Tuning a minibinder against Antigen TpF1

The binder covers a mostly helical patch of Antigen TpF1 from Chlamydiota, formed by two stretches that lie far apart in sequence and mix hydrophobic with charged side chains. Nothing here is measured: structures and binding effects are all computational predictions.

Target sequence: MSKKTLDEAQIKTICEKLSHYLADTFVLYVKTLNYHWNMVGSQFFMYHKLLQEQYEEMAQATDELAERIRMLGHPAPGTLAQFQKLSCIEESDKIPTQEEMIRELAKIHEMLVEHGHQTIAFTDQVLDQGTSDLLVERIRFHDKQAWLLRSHFSHSG

Starting binder: SNLTPEEMSVAKLLLLVVFLIITKKHGLGYEQQEALKEKQEYLIENDAAFRQMLKDTLDRMEGMGFDEQEALAEELAERVWVIARQ

Predicted structure:
């Protein structure tokens, strides 16, 4: 008796979850660029460098997420309007303080860790280990970035 | 600590930039990165000379342009990498 591969309902669910994750990754990427460009403060060099490393990695990650959706046979979201509709991340035209920027970015990285775990719960259940493996990599990255962003606040909160 | 809470906060941020430089330059895998993180956390909490090295670097960076600050951070990263591998 042959084992069944993913059925179309399972594939659709995976691609919907990945599309939300991709959209959140893209909005975080844009938010990180915005703060990289507009940050002022005494720690400018250090945060400028840190945020550049983050948005460069996330630019590559959006491609990896989109390609996984395509490998599963579904169109990937690829317009700003689609990302805005799919993402749960709030955006603002105002420029926060340096500390507010860093705390906000850390919180969003933590959200992507949580959402990655939620998606893995499904992809593990249906034995889509290719998607699970990709999301483990995303979780490790975002968890590390949240740690990096919060590290100088660790004793004061 | 030989640093104020504010100085320690900034020193931790510099050490974070150093961590990024080391991991990228030397292509550290996950376990090597965790070992480096643990060693850096130990040193900044327990080694006054290490803390002073970070503060001295920050003092030198003051008033420098971005490229000079980057060069100092790269120099510090190599010193930290040597220390961390001991």

The starting 86-residue minibinder has no reliable predicted binding mode. Every change is to the binder, and each variant is made from and compared with the parent, meaning the best design so far.

The first variant combines L20Q, L28M and E41T, which presumably make it a better binder than the start. It settles into a defined position, with Q20 on helix 1 against target L50 and E53, while M28 and T41 make no lasting contact. Glutamine plausibly suits this half-greasy, half-charged spot, though its share of the gain isn't isolated. This becomes the parent.

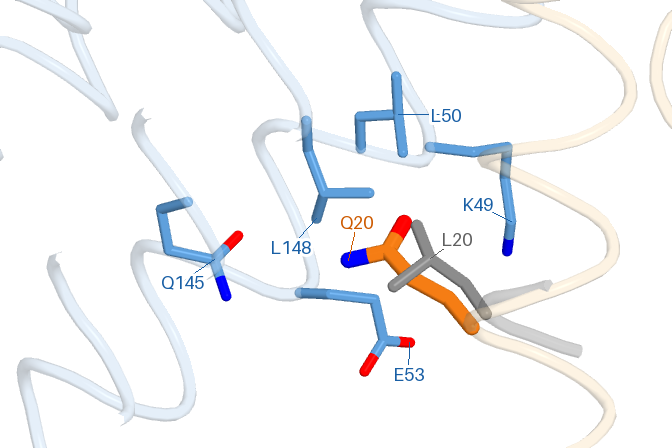
L20Q near target L50, E53 and L148, with the old side chain gray, the new one orange and target residues blue. Each close-up shows one of several predicted models, with close polar atoms joined by dashes; some don't hold up in repeat predictions, and the text doesn't count them.

With V17W, predicted binding is severely impaired. The parent's valine on helix 1 rests against target M46 and L50, and with tryptophan no convincing complex forms. The indole is probably too large for that space, so valine stays.

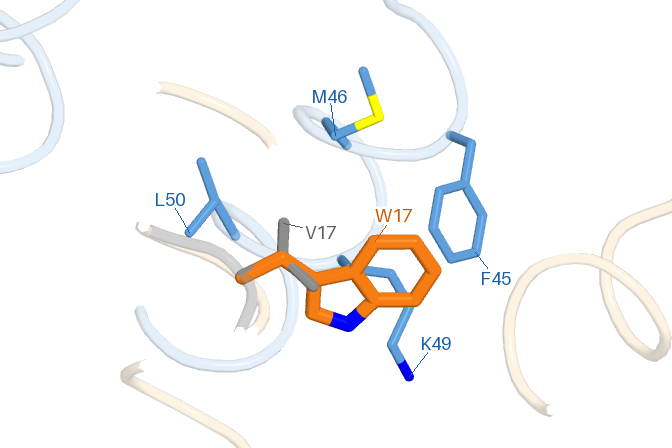
V17W overlaid on the parent's pose, near target M46, K49 and L50.

Should K12Y, L14M and Q33Y be adopted, the target is expected to be held far more weakly. In the parent, K12 lies against target H152, L14 grazes target M46, and Q33 on helix 2 hydrogen-bonds to target K144. The variant has no reliable placement and is dropped. Rigid rings may fit poorly where flexible polar side chains were.

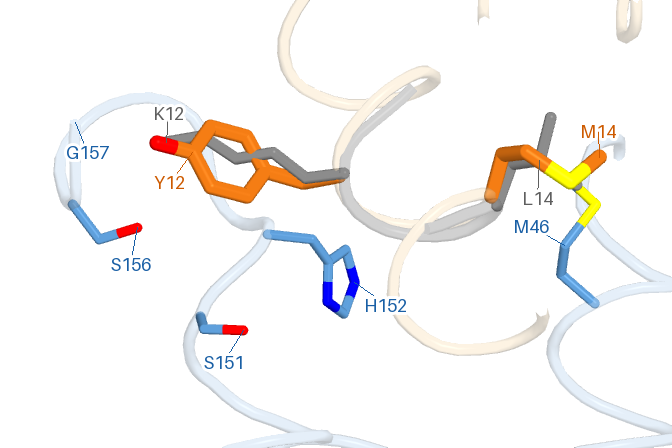
K12Y and L14M overlaid on the parent's pose, near target M46, S151 and H152.

For V10S, K12R and Q69K, the prediction is improved binding. At position 10 on helix 1, simple contact with target Q43 becomes a hydrogen bond, a natural pairing of hydroxyl and amide. R12 still touches target H152, and K69 on helix 4 still touches target F45. Binder V17 also reaches target K49, and binder E34 gains a salt bridge to target K144. The credit can't be divided, and all three changes go into the new parent.

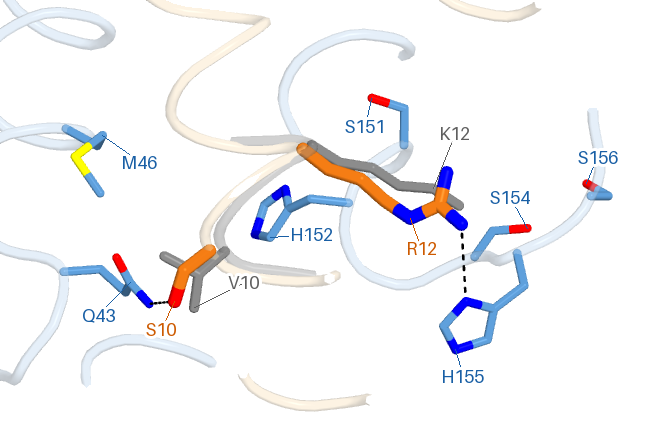
K12R and V10S with target residues including Q43, M46 and H152.

R12E, L13F and L58V presumably leave the binder far inferior to the parent, which is kept. No dependable complex remains. R12 had touched target H152, L13 had nestled among target Q43, M46, Y47 and H152, and L58 on helix 3 had only brushed target M46. Either the charge reversal or a ring in leucine's niche could be responsible.

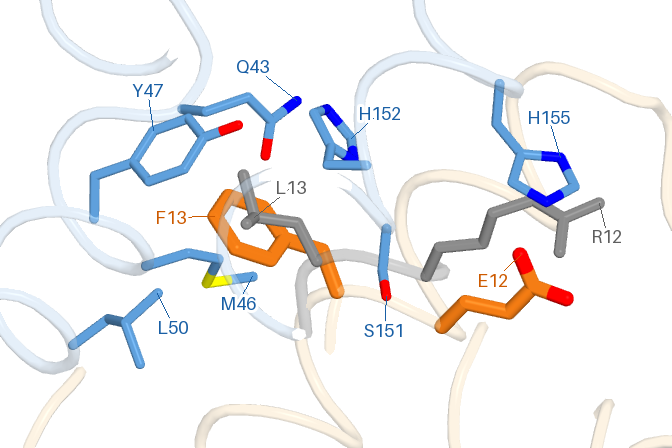
L13F and R12E near target Q43, M46, Y47 and H152.

Modelled binding under L13M, K24E and F66I is badly impaired, and the set is discarded. The binder loses its defined position. Besides altering L13, this puts an acid where K24 paired with target E53 and E56, likely causing repulsion. It also removes the helix 4 ring that lay against target F44, F45, H48 and K49.

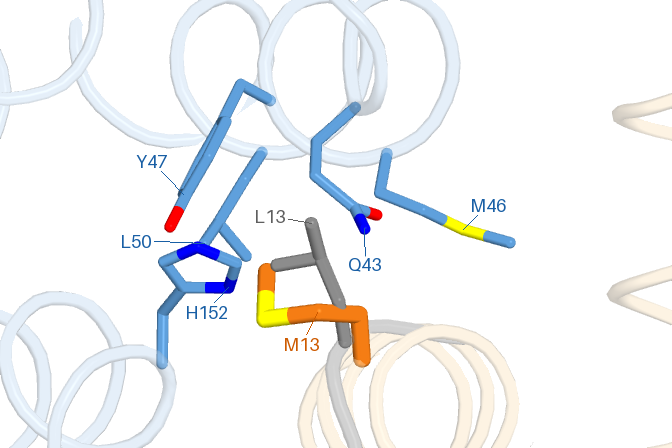
L13M among target Q43, M46, Y47, L50 and H152.

With L16A alone, the target should be held much more tightly, according to the prediction. Leucine here on helix 1 touched target L50, W147 and L148, and alanine keeps only L50. In exchange, binder F19 now packs against target W147 and L148, and binder L14 against target M46. My reading is that leucine was propping the helix away from the surface, so trimming it lets the neighbors seat. This is the new parent.

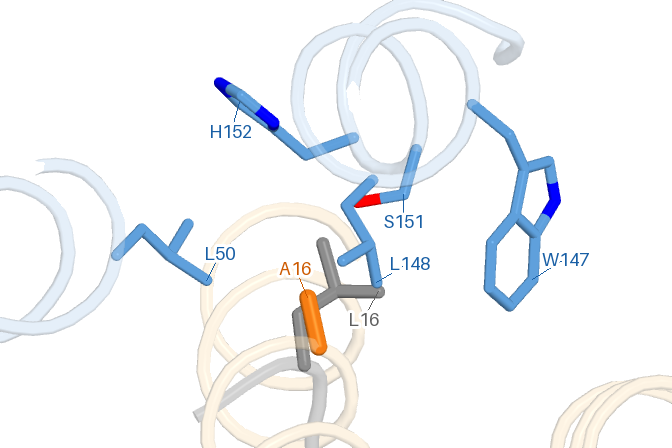
L16A near target L50, W147 and L148.

The computed result for L14F, L58F and E70D is roughly unaltered binding. F14 touches target M46 as leucine did, and F58 has no persistent contact. D70 on helix 4 keeps glutamate's packing on target F45 and salt bridge to target K49, so the shorter acid seems adequate. New contacts from binder A16 to target L148 and binder M61 to target F45 bring no clear gain, and the parent stays.

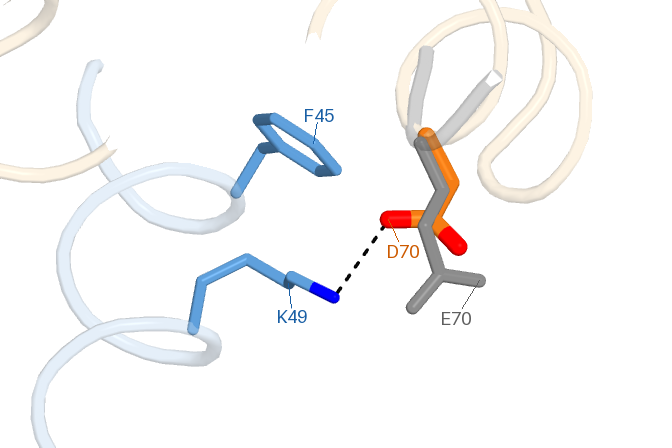
E70D beside target F45 and K49.

Q20R presumably makes the binder inferior to the parent. Glutamine touched target L50, E53 and L148, whereas arginine forms a salt bridge with E53 and keeps L148 but leaves L50. Binder A16 also loses target L50, and binder S9 replaces R12 against target H152, adding a backbone hydrogen bond. The longer side chain may shift the helix, costing more than the salt bridge repays. Glutamine stays.

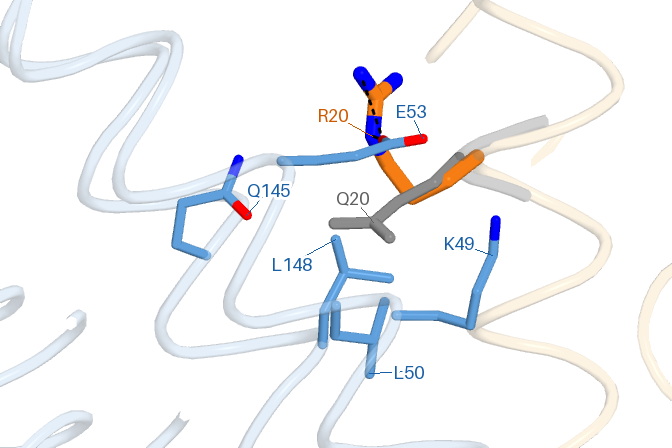
Q20R near target L50, E53 and L148.

Under Y30R, M61P and E70Q, predicted binding falls sharply, with no credible docking, so none is kept. Y30 on helix 2 had lain against target R140, where arginine would face a like charge. Q70 cannot form E70's salt bridge to target K49. M61 only skimmed target F45 and M46, but proline could distort helix 3.

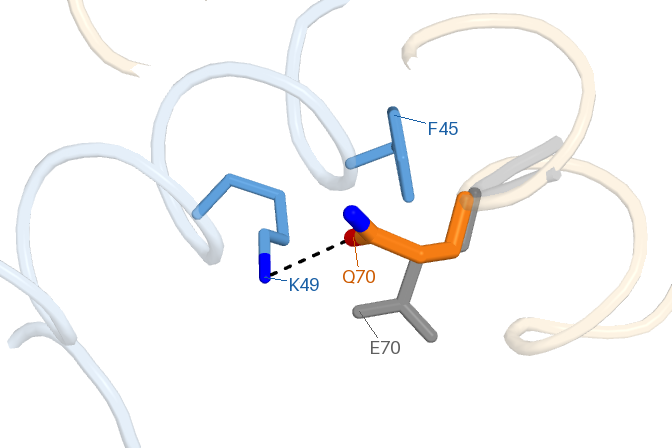
E70Q beside target F45 and K49.

Adopt A16P, L58T and K69A, and the expected hold on the target is far weaker. The contacts of A16 with target L50 and K69 with target F45 go with the loss of a defined complex, while L58 was peripheral anyway. Proline is small, but lacks the backbone NH that helix 1 needs, making it a likely suspect. The parent stands.

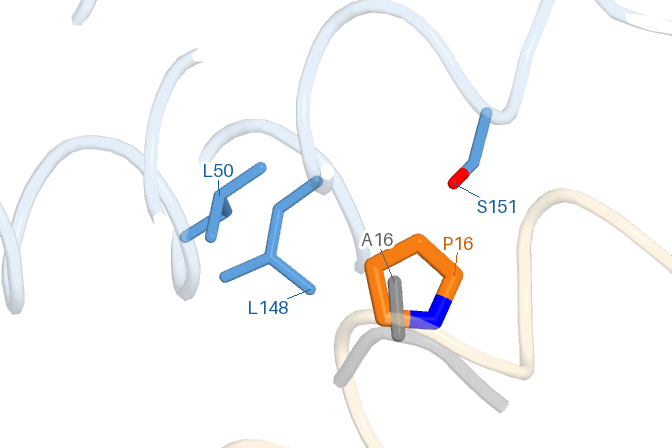
A16P near target L50, L148 and S151.

For K24Y, the prediction is impaired binding. Lysine on helix 1 forms a salt bridge with target E53, and tyrosine finds no stable partner. With no other change involved, this suggests that the acidic edge of the site favors a positive charge, and lysine is retained.

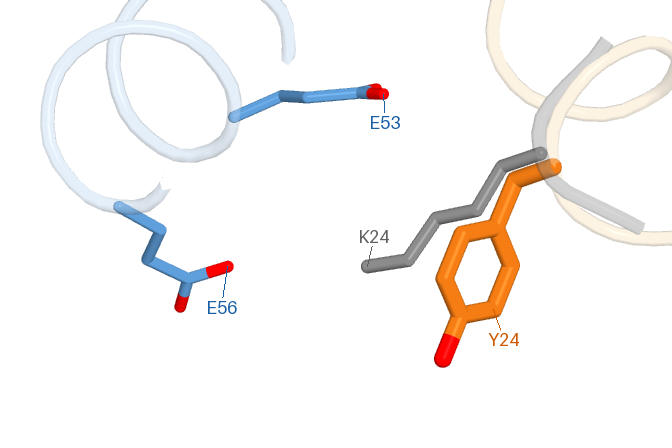
K24Y near target E53 and E56.

L13K presumably makes a much poorer binder than the parent. Lysine still reaches target Q43, M46 and Y47 but loses leucine's contact with target H152. Binder R12 also loses that histidine, and binder F19 loses target L148. A charge probably sits badly in this largely nonpolar niche, so leucine stays.

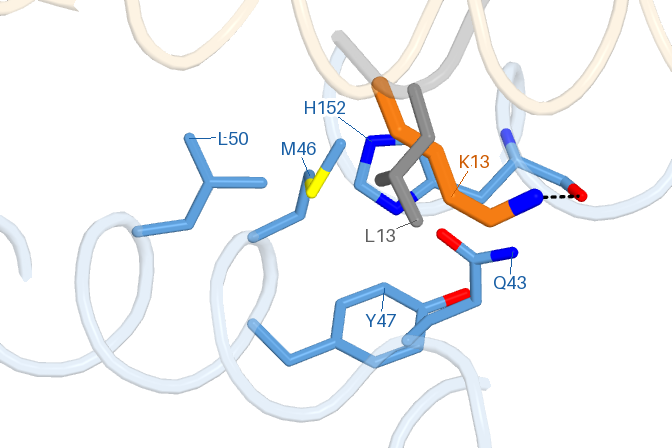
L13K among target Q43, M46, Y47, L50 and H152.

Computed binding with L14A, A16E and Q20S is greatly impaired, and the variant, lacking any reliable placement, is set aside. It shortens L14, which touched target M46, and Q20, which spanned target L50, E53 and L148. It also puts bulk and charge at position 16, facing target L50. Any of these could unseat helix 1.

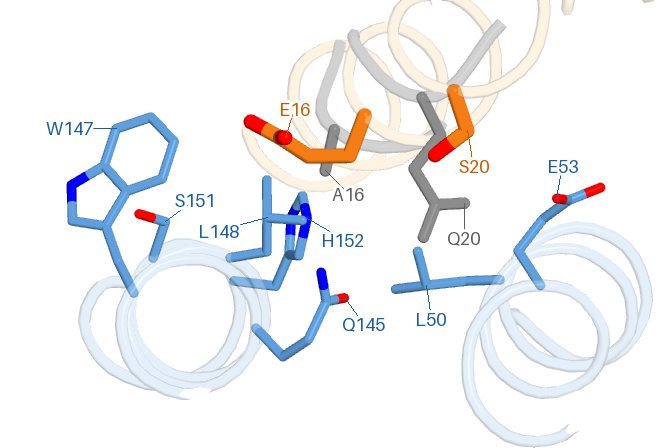
Q20S and A16E near target L50, E53, W147 and L148.

If Y30S, E34M and F66N are adopted, the target is predicted to be held much more loosely. S30 hardly reaches target R140, where tyrosine packed, and M34 gives up the salt bridge to target K144. N66 keeps only target F45, losing F44, H48 and K49. Helices 2 and 4 both seem to lose grip, and the parent is unchanged.

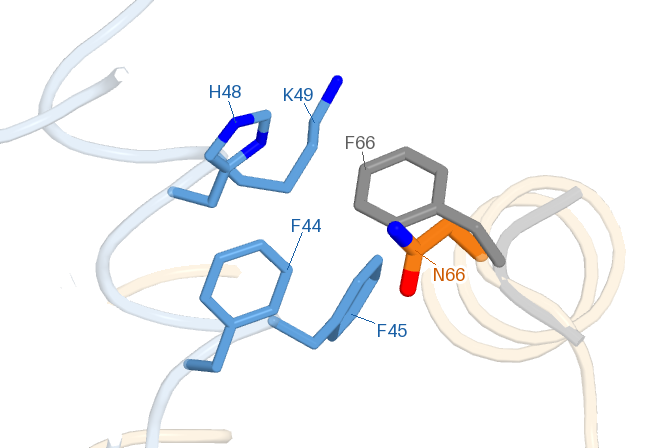
F66N near target F44, F45, H48 and K49.

The modelled result for Q33Y, K37L and E70R is far poorer binding, so these are dropped too. No trustworthy complex emerges. In the parent, Q33 hydrogen-bonds to target K144, K37 lies on target W147, and E70 pairs with target K49. Arginine at 70 may turn that attraction into repulsion, though the helix 2 changes could matter as much.

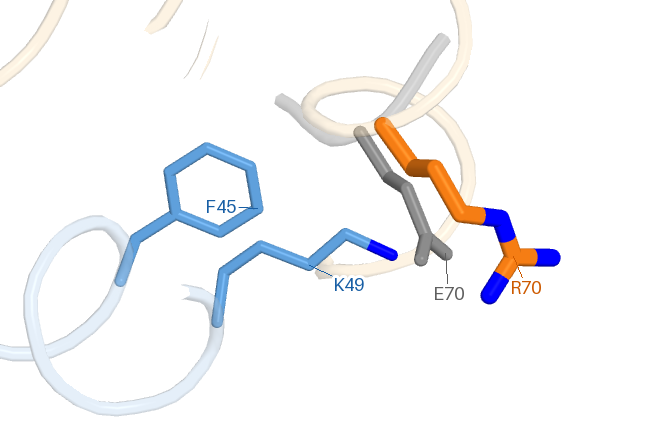
E70R beside target F45 and K49.

L13W, F19Y and F66Y presumably put the binder well below the parent. W13 keeps leucine's partners and adds target L50, I102 and a backbone hydrogen bond to target H152. Y19 adds a hydrogen bond to target K144, and Y66 gains one to target H48 while leaving K49. Those gains don't explain the result, but binder A16 and V17 both lose target L50, hinting that the extra bulk lifts helix 1. None is kept.

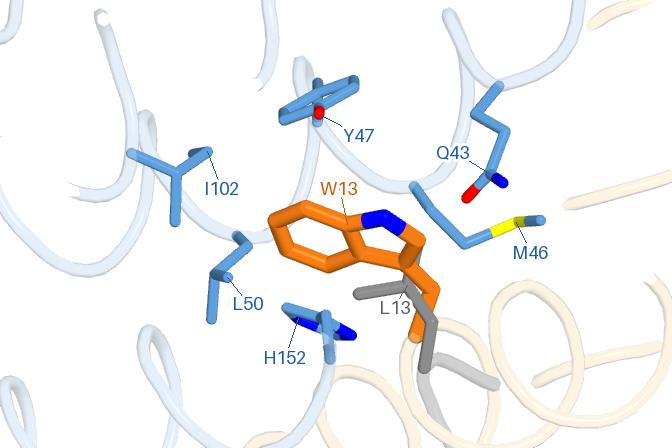
L13W among target Q43, M46, Y47, L50, I102 and H152.

With L14P, F66T and A73L, predicted binding is heavily impaired. T66 holds none of phenylalanine's contacts. P14 still touches target M46 but may strain helix 1, and L73 on helix 4 adds target M46 to alanine's contact with target F45. Despite some new contacts elsewhere, binder S10 loses its hydrogen bond to target Q43 and binder A16 leaves target L50. The parent is retained.

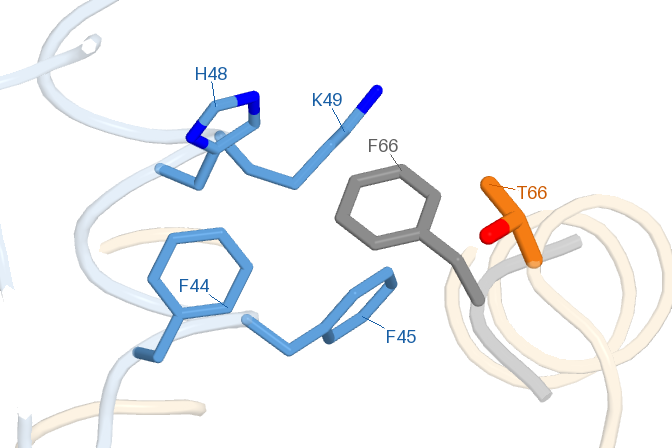
F66T near target F44, F45, H48 and K49.

The best design overall is the L16A variant, which also carries V10S, K12R, L20Q, L28M, E41T and Q69K. It has a confidently modelled interface and is predicted to bind far better than the start.

Final binder: SNLTPEEMSSARLLLAVVFQIITKKHGMGYEQQEALKEKQTYLIENDAAFRQMLKDTLDRMEGMGFDEKEALAEELAERVWVIARQ

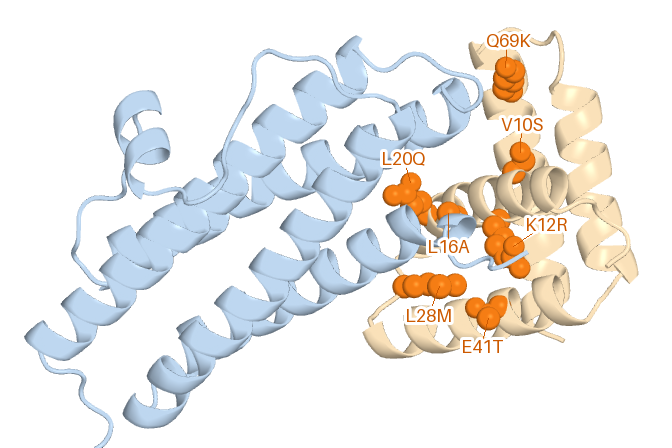
The final complex, with the target pale blue, the binder pale orange and side chains that differ from the start as orange spheres.

For this target, the predictions favor a closely seated helix 1, with leucine at 13 against target M46, Y47 and H152, alanine at 16 and compact valine at 17 against target L50, and phenylalanine at 19 on target W147 and L148. Glutamine is preferred to arginine at 20, and lysine at 24 pairs with target E53. Single changes support the choices at 13, 16, 17, 20 and 24.

On the weaker evidence of grouped changes, the predictions also favor phenylalanine at 66 over target F44, F45 and H48, and an acid at 70 facing target K49. The same goes for S10 and R12 beside target Q43 and H152, and for Y30, Q33, E34 and K37 along target R140, K144 and W147. They argue against extra bulk at 13, 16 or 17, charge at 13, proline within helices, and like charges facing each other. An added contact seems a poor trade when it disturbs the packing on target L50.